# A nanobody interface with a molybdopterin synthase sulfur carrier subunit

Target, the molybdopterin synthase sulfur carrier subunit from Chloroflexota: MQVNFSATYRNITGIRSFELDVNDGDTVSDGIQKILKLYPELRVHWMNEAGELHAHLTVILNKADILSLSEGLDTPLKPDDIFDFVPPVGGG

Starting nanobody (VHH): QVQLVESGGGLVQAEGSLRLSCLVSGDGFNTYSIGWYRQAPGKQREFVARILKSGSIDYADSVRGRFTISKDNSKKTLYLQMGSLQPEDTAVYYCRLSSWLGYWGQGTQVTVSS

Computed backbone of the complex, before any changes:
């Protein structure tokens, strides 16, 4: 699947986008964990010290905020899906 | 704190059947997706089946029609009925409750002899 980094995240990782290898049955949460394994420098920006995902992280799956999806972080991923990670506006 | 305990694994002949159970202690049994994964030696852990929090059921193509996932909400127990077992189904089977990081059981060994 395609992964896109906007603004701050592009600067942190040094890349604009990449192809993430996803397995059958991977969820949004699995995909985020795989990205953090590949780009550990994002960890301090995406997770708190307790290892929880920051509530202000905007995760877009195929132009929809995952908070609008009925399965949220458990939403299954498909090979042609697109992640967009958007930094918080005005503070972040 | 959530704990998952799998049981029901064992040795079975090809074309045989097994029923796996996963007892969930703690909160979250009905809040998140719950499912089964498996890992054969030297392979990556692979998805088998899950029940989404909406109640919808997903199966991996390799098990569709042979395996049936179900749960008992009053017992906080997830089940996997495995039929028409083949040697390639040999693996450690893990129960998973999907939160952000996910909770995993310790696994139960299923061995299918040819």

The site on the target combined a helical patch (Ser29, Asp30, Ile32, Gln33 and Leu36) with loop residues from Asn23 to Thr27, Met47 to Leu53, and Ser70 to Pro76. In the starting design, the nanobody's CDR1 met target Asp74, CDR2 reached Gly25 and the Glu71 loop, CDR3 lay against the helical patch, and framework Phe47 rested on Asp24 and Gly25. Numbering runs sequentially along each chain and follows no antibody scheme.

All structures and outcomes here reflect how a predictive model saw the interface, and none was measured at the bench. Each candidate carried one or two replacements in the nanobody and was compared with the current lead, initially the starting design.

## Gly25, Asp74 and the helical patch

The first candidate, Tyr32→Arg + Arg50→Ser, was predicted to bind more weakly. In CDR1, Tyr32 had only grazed target Asp74, whereas Arg50 in CDR2 had lain against target Gly25 and hydrogen-bonded to its backbone. The candidate could not be placed reliably on the target. Serine is probably too short to make the arginine's bond, although the paired replacements left the cause open.

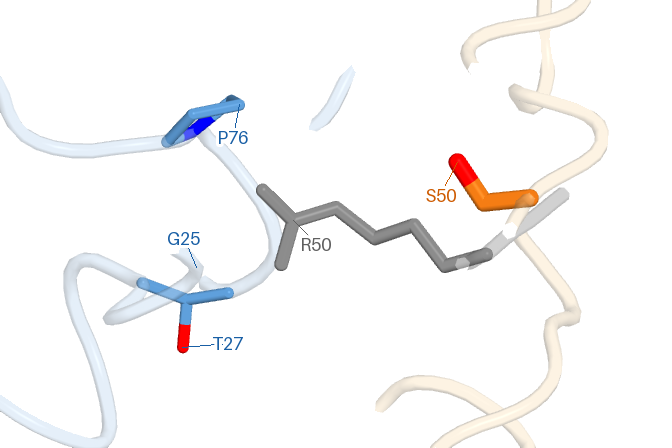
Arg50→Ser near target Gly25, Thr27 and Pro76, with the old side chain in gray, the new one in orange and target residues in blue. The close-ups each come from a single predicted structure, whose polar contacts are dashed; the text goes by what most predictions agree on, which may be fewer bonds.

Trp100→Ser was predicted to be deleterious. This CDR3 tryptophan had nestled against target Ser29, Ile32, Gln33, Leu36, Met47, Glu52 and Leu53. It had also hydrogen-bonded to the backbone of Gly51 and, through its own backbone, to Gln33. With serine, no dependable binding mode emerged, presumably because a small polar group cannot cover such a broad, partly hydrophobic surface.

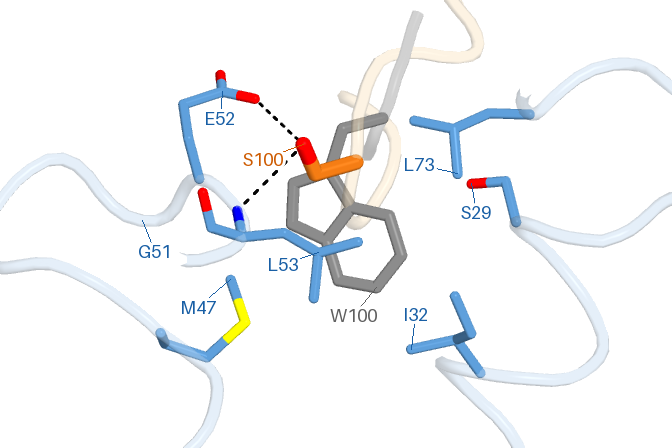
Trp100→Ser amid target Ser29, Ile32, Met47, Gly51, Glu52, Leu53 and Leu73.

Tyr32→Phe was predicted to be neutral, and the current lead stayed in place. Removing the hydroxyl ended the faint contact with target Asp74 and left the ring without a consistent partner. That contact appeared to contribute little.

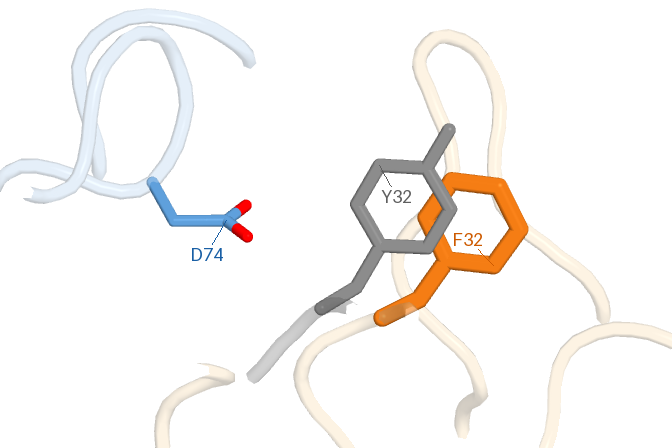
Tyr32→Phe beside target Asp74.

At the next position, Ser33→Gly underperformed in silico. Nanobody Ser33 had sat against target Asp74, hydrogen-bonding to it through both backbone and side chain, and the glycine candidate had no trustworthy placement. A hydroxyl is a good partner for a carboxylate, so its loss was a likely cause, perhaps compounded by greater flexibility in CDR1.

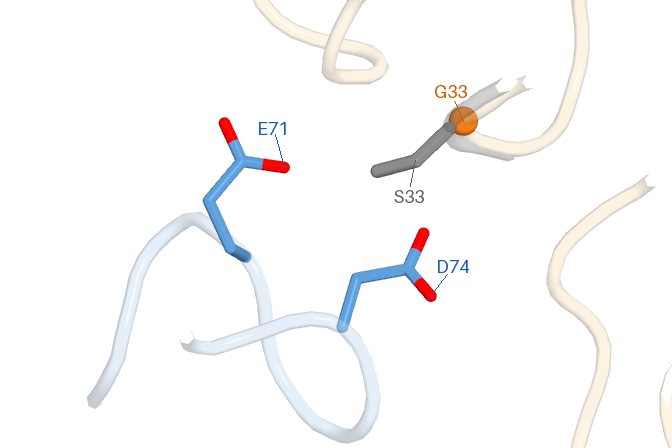
Ser33→Gly near target Glu71 and Asp74.

Tyr32→His + Leu101→Pro was predicted to strengthen binding and became the current lead. Histidine brushed target Asp74 much as tyrosine had. In CDR3, Leu101 had made only marginal contact with target Gly51, while Pro101 formed a backbone hydrogen bond to Gln33, and the corresponding bond from Trp100 disappeared. Nanobody framework Tyr37 also gained a hydrogen bond to the backbone of target Gly25.

Proline has no amide hydrogen, so its bond would run through the carbonyl, which a stiffer loop may have positioned well. Neither replacement was tested alone, however, and the gain belonged to the pair.

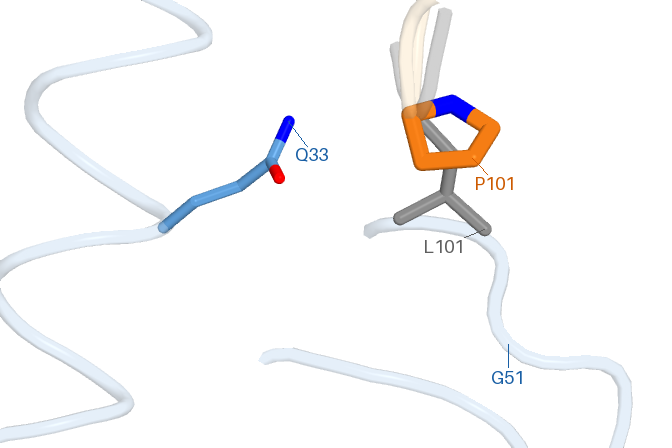
Leu101→Pro beside target Gln33 and Gly51.

## The Glu71 loop and the wider binding face

Ser33→Gly + Ser54→Gly was predicted to bind far more weakly than this new lead. Ser33 had engaged target Asp74, and Ser54 in CDR2 had hydrogen-bonded to target Glu71 through its backbone and side chain. Without these serines, the modelled complex was unreliable. Both acidic residues had lost a neighboring hydroxyl, a plausible explanation, though the separate cost at position 54 remained unknown.

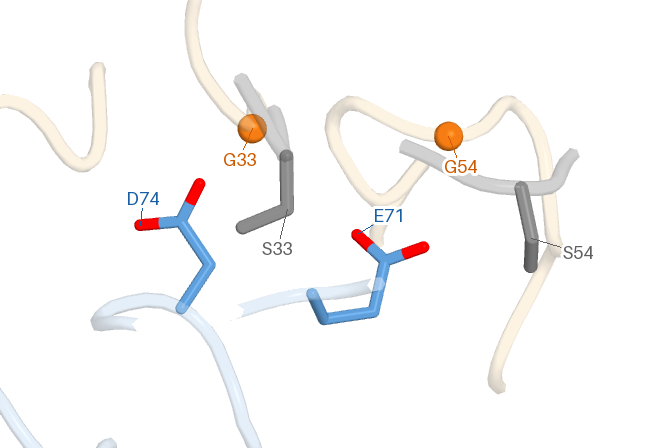
Ser33→Gly + Ser54→Gly facing target Glu71 and Asp74.

Lys53→Gly was predicted to weaken binding. The CDR2 lysine had rested against target Glu71 and donated a hydrogen bond to that residue's backbone, in addition to a bond made by its own main chain. Glycine preserved only the main-chain bond. This suggested that the long side chain was useful in itself, offering surface contact and a positive charge beside an acidic loop.

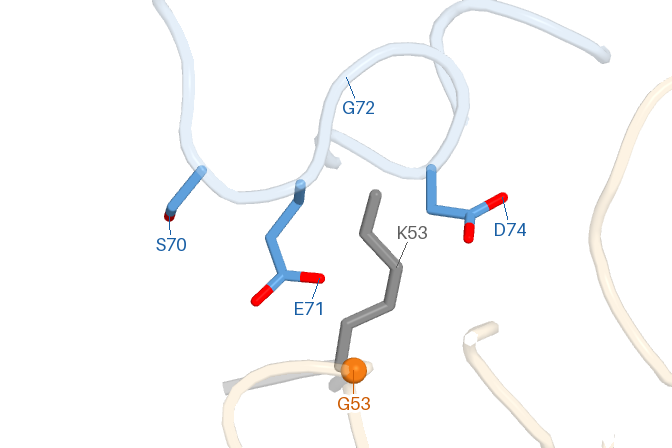
Lys53→Gly near target Ser70, Glu71, Gly72 and Asp74.

A large loss in predicted binding followed from Arg50→Val + Trp100→Leu. In the current lead, Arg50 had bonded to the backbone of target Gly25 and also touched Pro76, while Trp100 had covered the patch around Ile32 and Leu53 and bonded to Gly51. The candidate found no convincing position. Neither aliphatic side chain can donate a hydrogen bond, and each is smaller than the one it replaced, so either could have contributed.

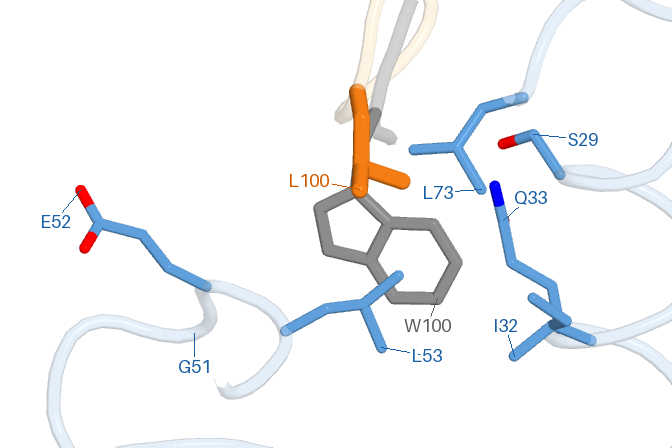
Trp100→Leu laid onto the earlier design's pose, among target Ser29, Ile32, Gln33, Gly51, Glu52, Leu53 and Leu73.

His32→Phe + Lys53→Gly was predicted to be strongly deleterious. His32 had merely skimmed target Asp74, but Lys53 had been closely engaged with Glu71, and the candidate's orientation was left uncertain. The drop exceeded that for Lys53→Gly alone, even though phenylalanine at position 32 had been neutral in the starting design. The contacts did not explain this extra cost.

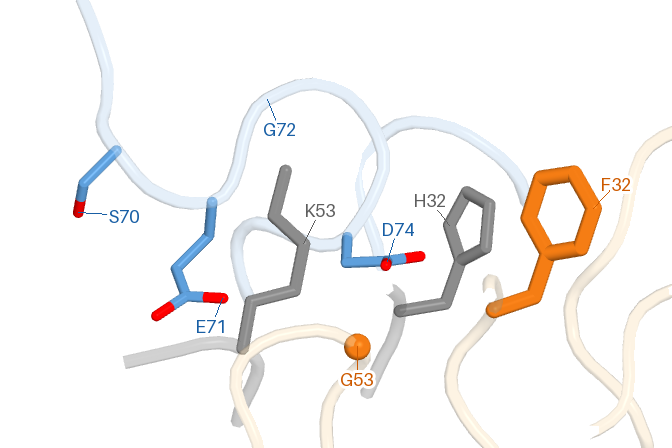
Lys53→Gly + His32→Phe near target Ser70, Glu71, Gly72 and Asp74.

## Pro76, Asp30 and the CDR3 loop

Leu52→Tyr + Arg96→Lys outperformed the current lead in silico and was carried forward. Leu52 in CDR2 had contacted target Glu71, and tyrosine extended that contact to Pro76. In CDR3, lysine kept the salt bridge that arginine had made with target Asp30. Elsewhere, nanobody Arg50 lost contact with Pro76, and Lys53 and Ser54 lost their backbone hydrogen bonds to Glu71.

Aromatic rings often sit favorably against proline, which may have offset those losses. The benefit could not be assigned to either replacement individually.

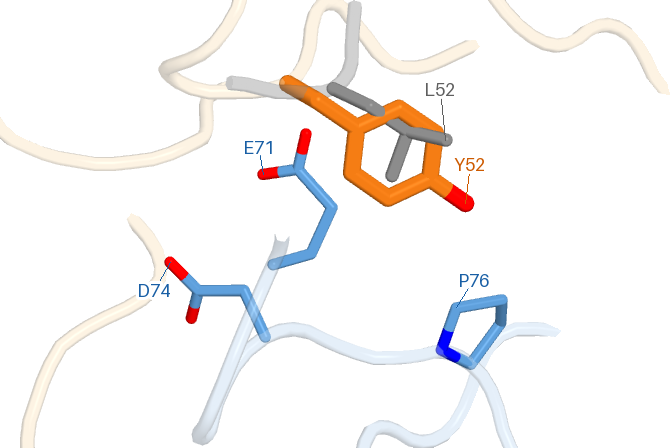
Leu52→Tyr near target Glu71, Asp74 and Pro76.

Ser98→Gly was predicted to be strongly beneficial, and this candidate took over as the current lead. The CDR3 serine had made only glancing contact with target Thr27 and Asp74, and glycine retained just that with Asp74. The notable changes lay in CDR2, where Lys53 and Ser54 recovered their backbone hydrogen bonds to target Glu71 and Lys53 bonded to the backbone of Ser70.

The effect therefore seemed indirect. Removing the side chain may have relieved crowding, or allowed a backbone conformation that seated the whole nanobody better.

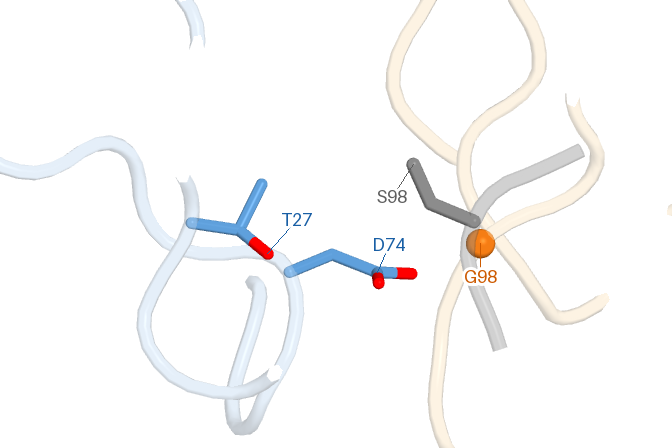
Ser98→Gly near target Thr27 and Asp74.

Lys96→Glu + Trp100→Leu underperformed by a wide margin in silico. Lys96 had paired with target Asp30, and Trp100 had continued to span the helical patch and neighboring loop. No credible arrangement was found for the candidate. Glutamate would be expected to repel Asp30, but the simultaneous loss of the tryptophan obscured how much the charge reversal mattered.

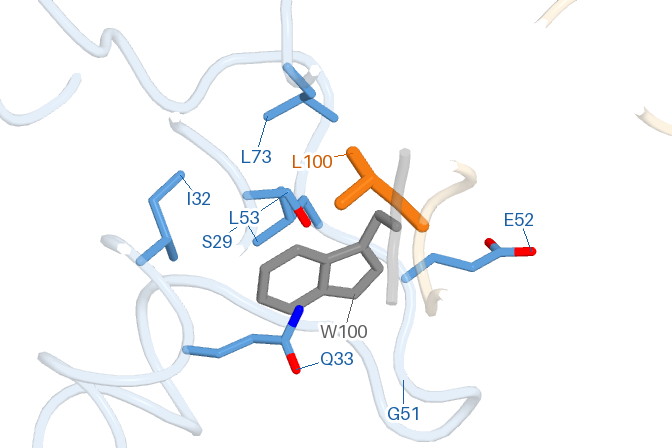
Trp100→Leu superimposed on the earlier design's pose, with target Ser29, Ile32, Gln33, Gly51, Glu52, Leu53 and Leu73.

## CDR2 and the tip of CDR3

Arg50→Ser, now made alone, was predicted to weaken binding greatly. By this stage the arginine's only steady contact was its hydrogen bond to the backbone of target Gly25, yet the serine candidate could not be docked with confidence. Together with the earlier serine and valine candidates, this suggested that position 50 needed a long donor, possibly helped by positive charge against this acidic site.

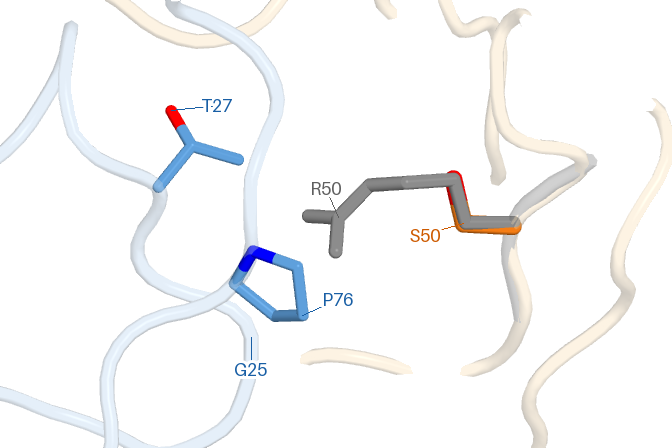
Arg50→Ser laid onto the earlier design's pose, near target Gly25, Thr27 and Pro76.

With His32→Gly + Pro101→Glu, the nanobody was predicted to bind much more weakly. Position 32 stayed at the fringe of target Asp74, while Glu101 only grazed target Gln33, without proline's backbone hydrogen bond. Nanobody Trp100 gained backbone bonds to Ser29 and Gln33, and Tyr52 reached Asp74, but Lys53 lost its hold on Ser70 and Glu71.

The new contacts evidently did not compensate. Looser loops or the added negative charge may have shifted the nanobody, and either replacement could have been responsible.

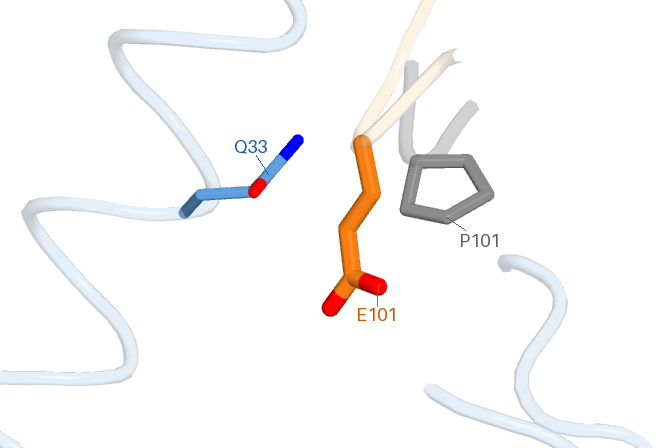
Pro101→Glu beside target Gln33.

Lys53→Ser + Gly98→Tyr was predicted to be highly deleterious. Lys53 had engaged target Ser70 and Glu71, Gly98 had lain lightly against Asp74, and the candidate yielded no well-defined complex. Shortening the lysine and adding bulk at position 98 were both plausible liabilities, given the earlier single replacements at these positions, but their shares could not be separated.

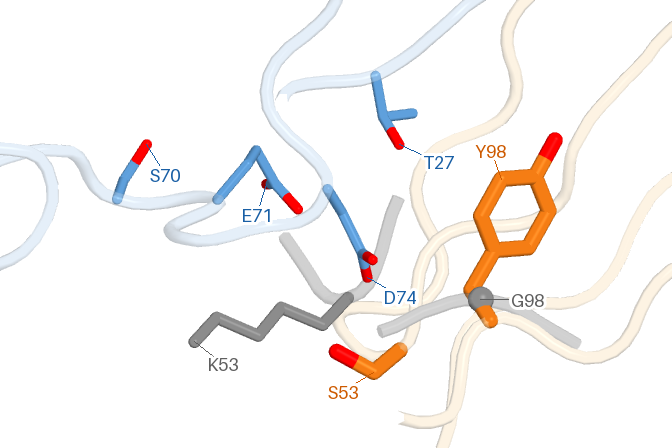
Lys53→Ser + Gly98→Tyr near target Thr27, Ser70, Glu71 and Asp74.

On its own, Trp100→Leu was predicted to weaken binding sharply. Leucine still met target Ser29, Gln33, Met47 and Leu53, but it no longer reached Ile32 or Leu36 and could not make the hydrogen bond to the backbone of Gly51. Hydrophobicity alone thus seemed insufficient. As the serine candidate had also implied, the patch appeared to suit the breadth of an indole ring and its NH donor.

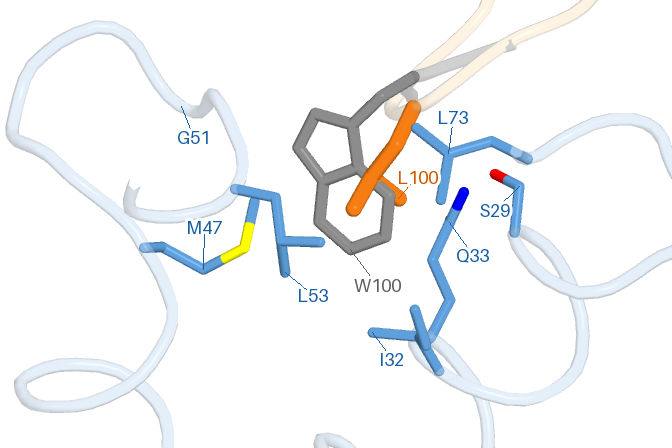
Trp100→Leu amid target Ser29, Ile32, Gln33, Met47, Gly51, Leu53 and Leu73.

## The interface as a whole

The best design overall was the lead established by Ser98→Gly, which carried Tyr32→His + Leu52→Tyr + Arg96→Lys + Ser98→Gly + Leu101→Pro. It was predicted to bind far more tightly than the starting nanobody, with a confidently modelled interface.

Final nanobody: QVQLVESGGGLVQAEGSLRLSCLVSGDGFNTHSIGWYRQAPGKQREFVARIYKSGSIDYADSVRGRFTISKDNSKKTLYLQMGSLQPEDTAVYYCKLGSWPGYWGQGTQVTVSS

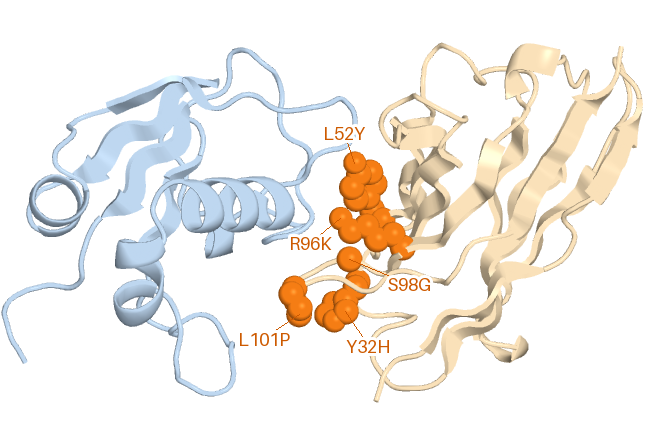
The whole final complex, with the target in pale blue, the nanobody in pale orange and side chains that differ from the start as orange spheres.

The predictions favored a large aromatic donor, nanobody Trp100, on the target surface formed by Ile32, Leu36, Met47 and Leu53, within reach of the Gly51 backbone. They also favored long basic side chains in CDR2, with Arg50 bonding to target Gly25 and Lys53 lying along Ser70 and Glu71. Small hydroxyl groups suited the target's carboxylates: Ser33 at Asp74 had direct support, while Ser54 at Glu71 was changed only in a pair, and Ser99, which bonded to Asp74 and Ser29 in the final model, was never varied. At position 98, glycine was strongly preferred to serine.

Tyr52 against target Pro76, a positive residue at 96 opposite Asp30, and Pro101 beside Gln33 were supported only by paired replacements. Framework Tyr37 and Phe47 completed the contact around target Gly25, and nanobody position 32 remained peripheral. The predictions argued against shrinking the side chains at 33, 50, 53 or 100 and, more tentatively, against bulk at 98 or negative charge at 96 and 101.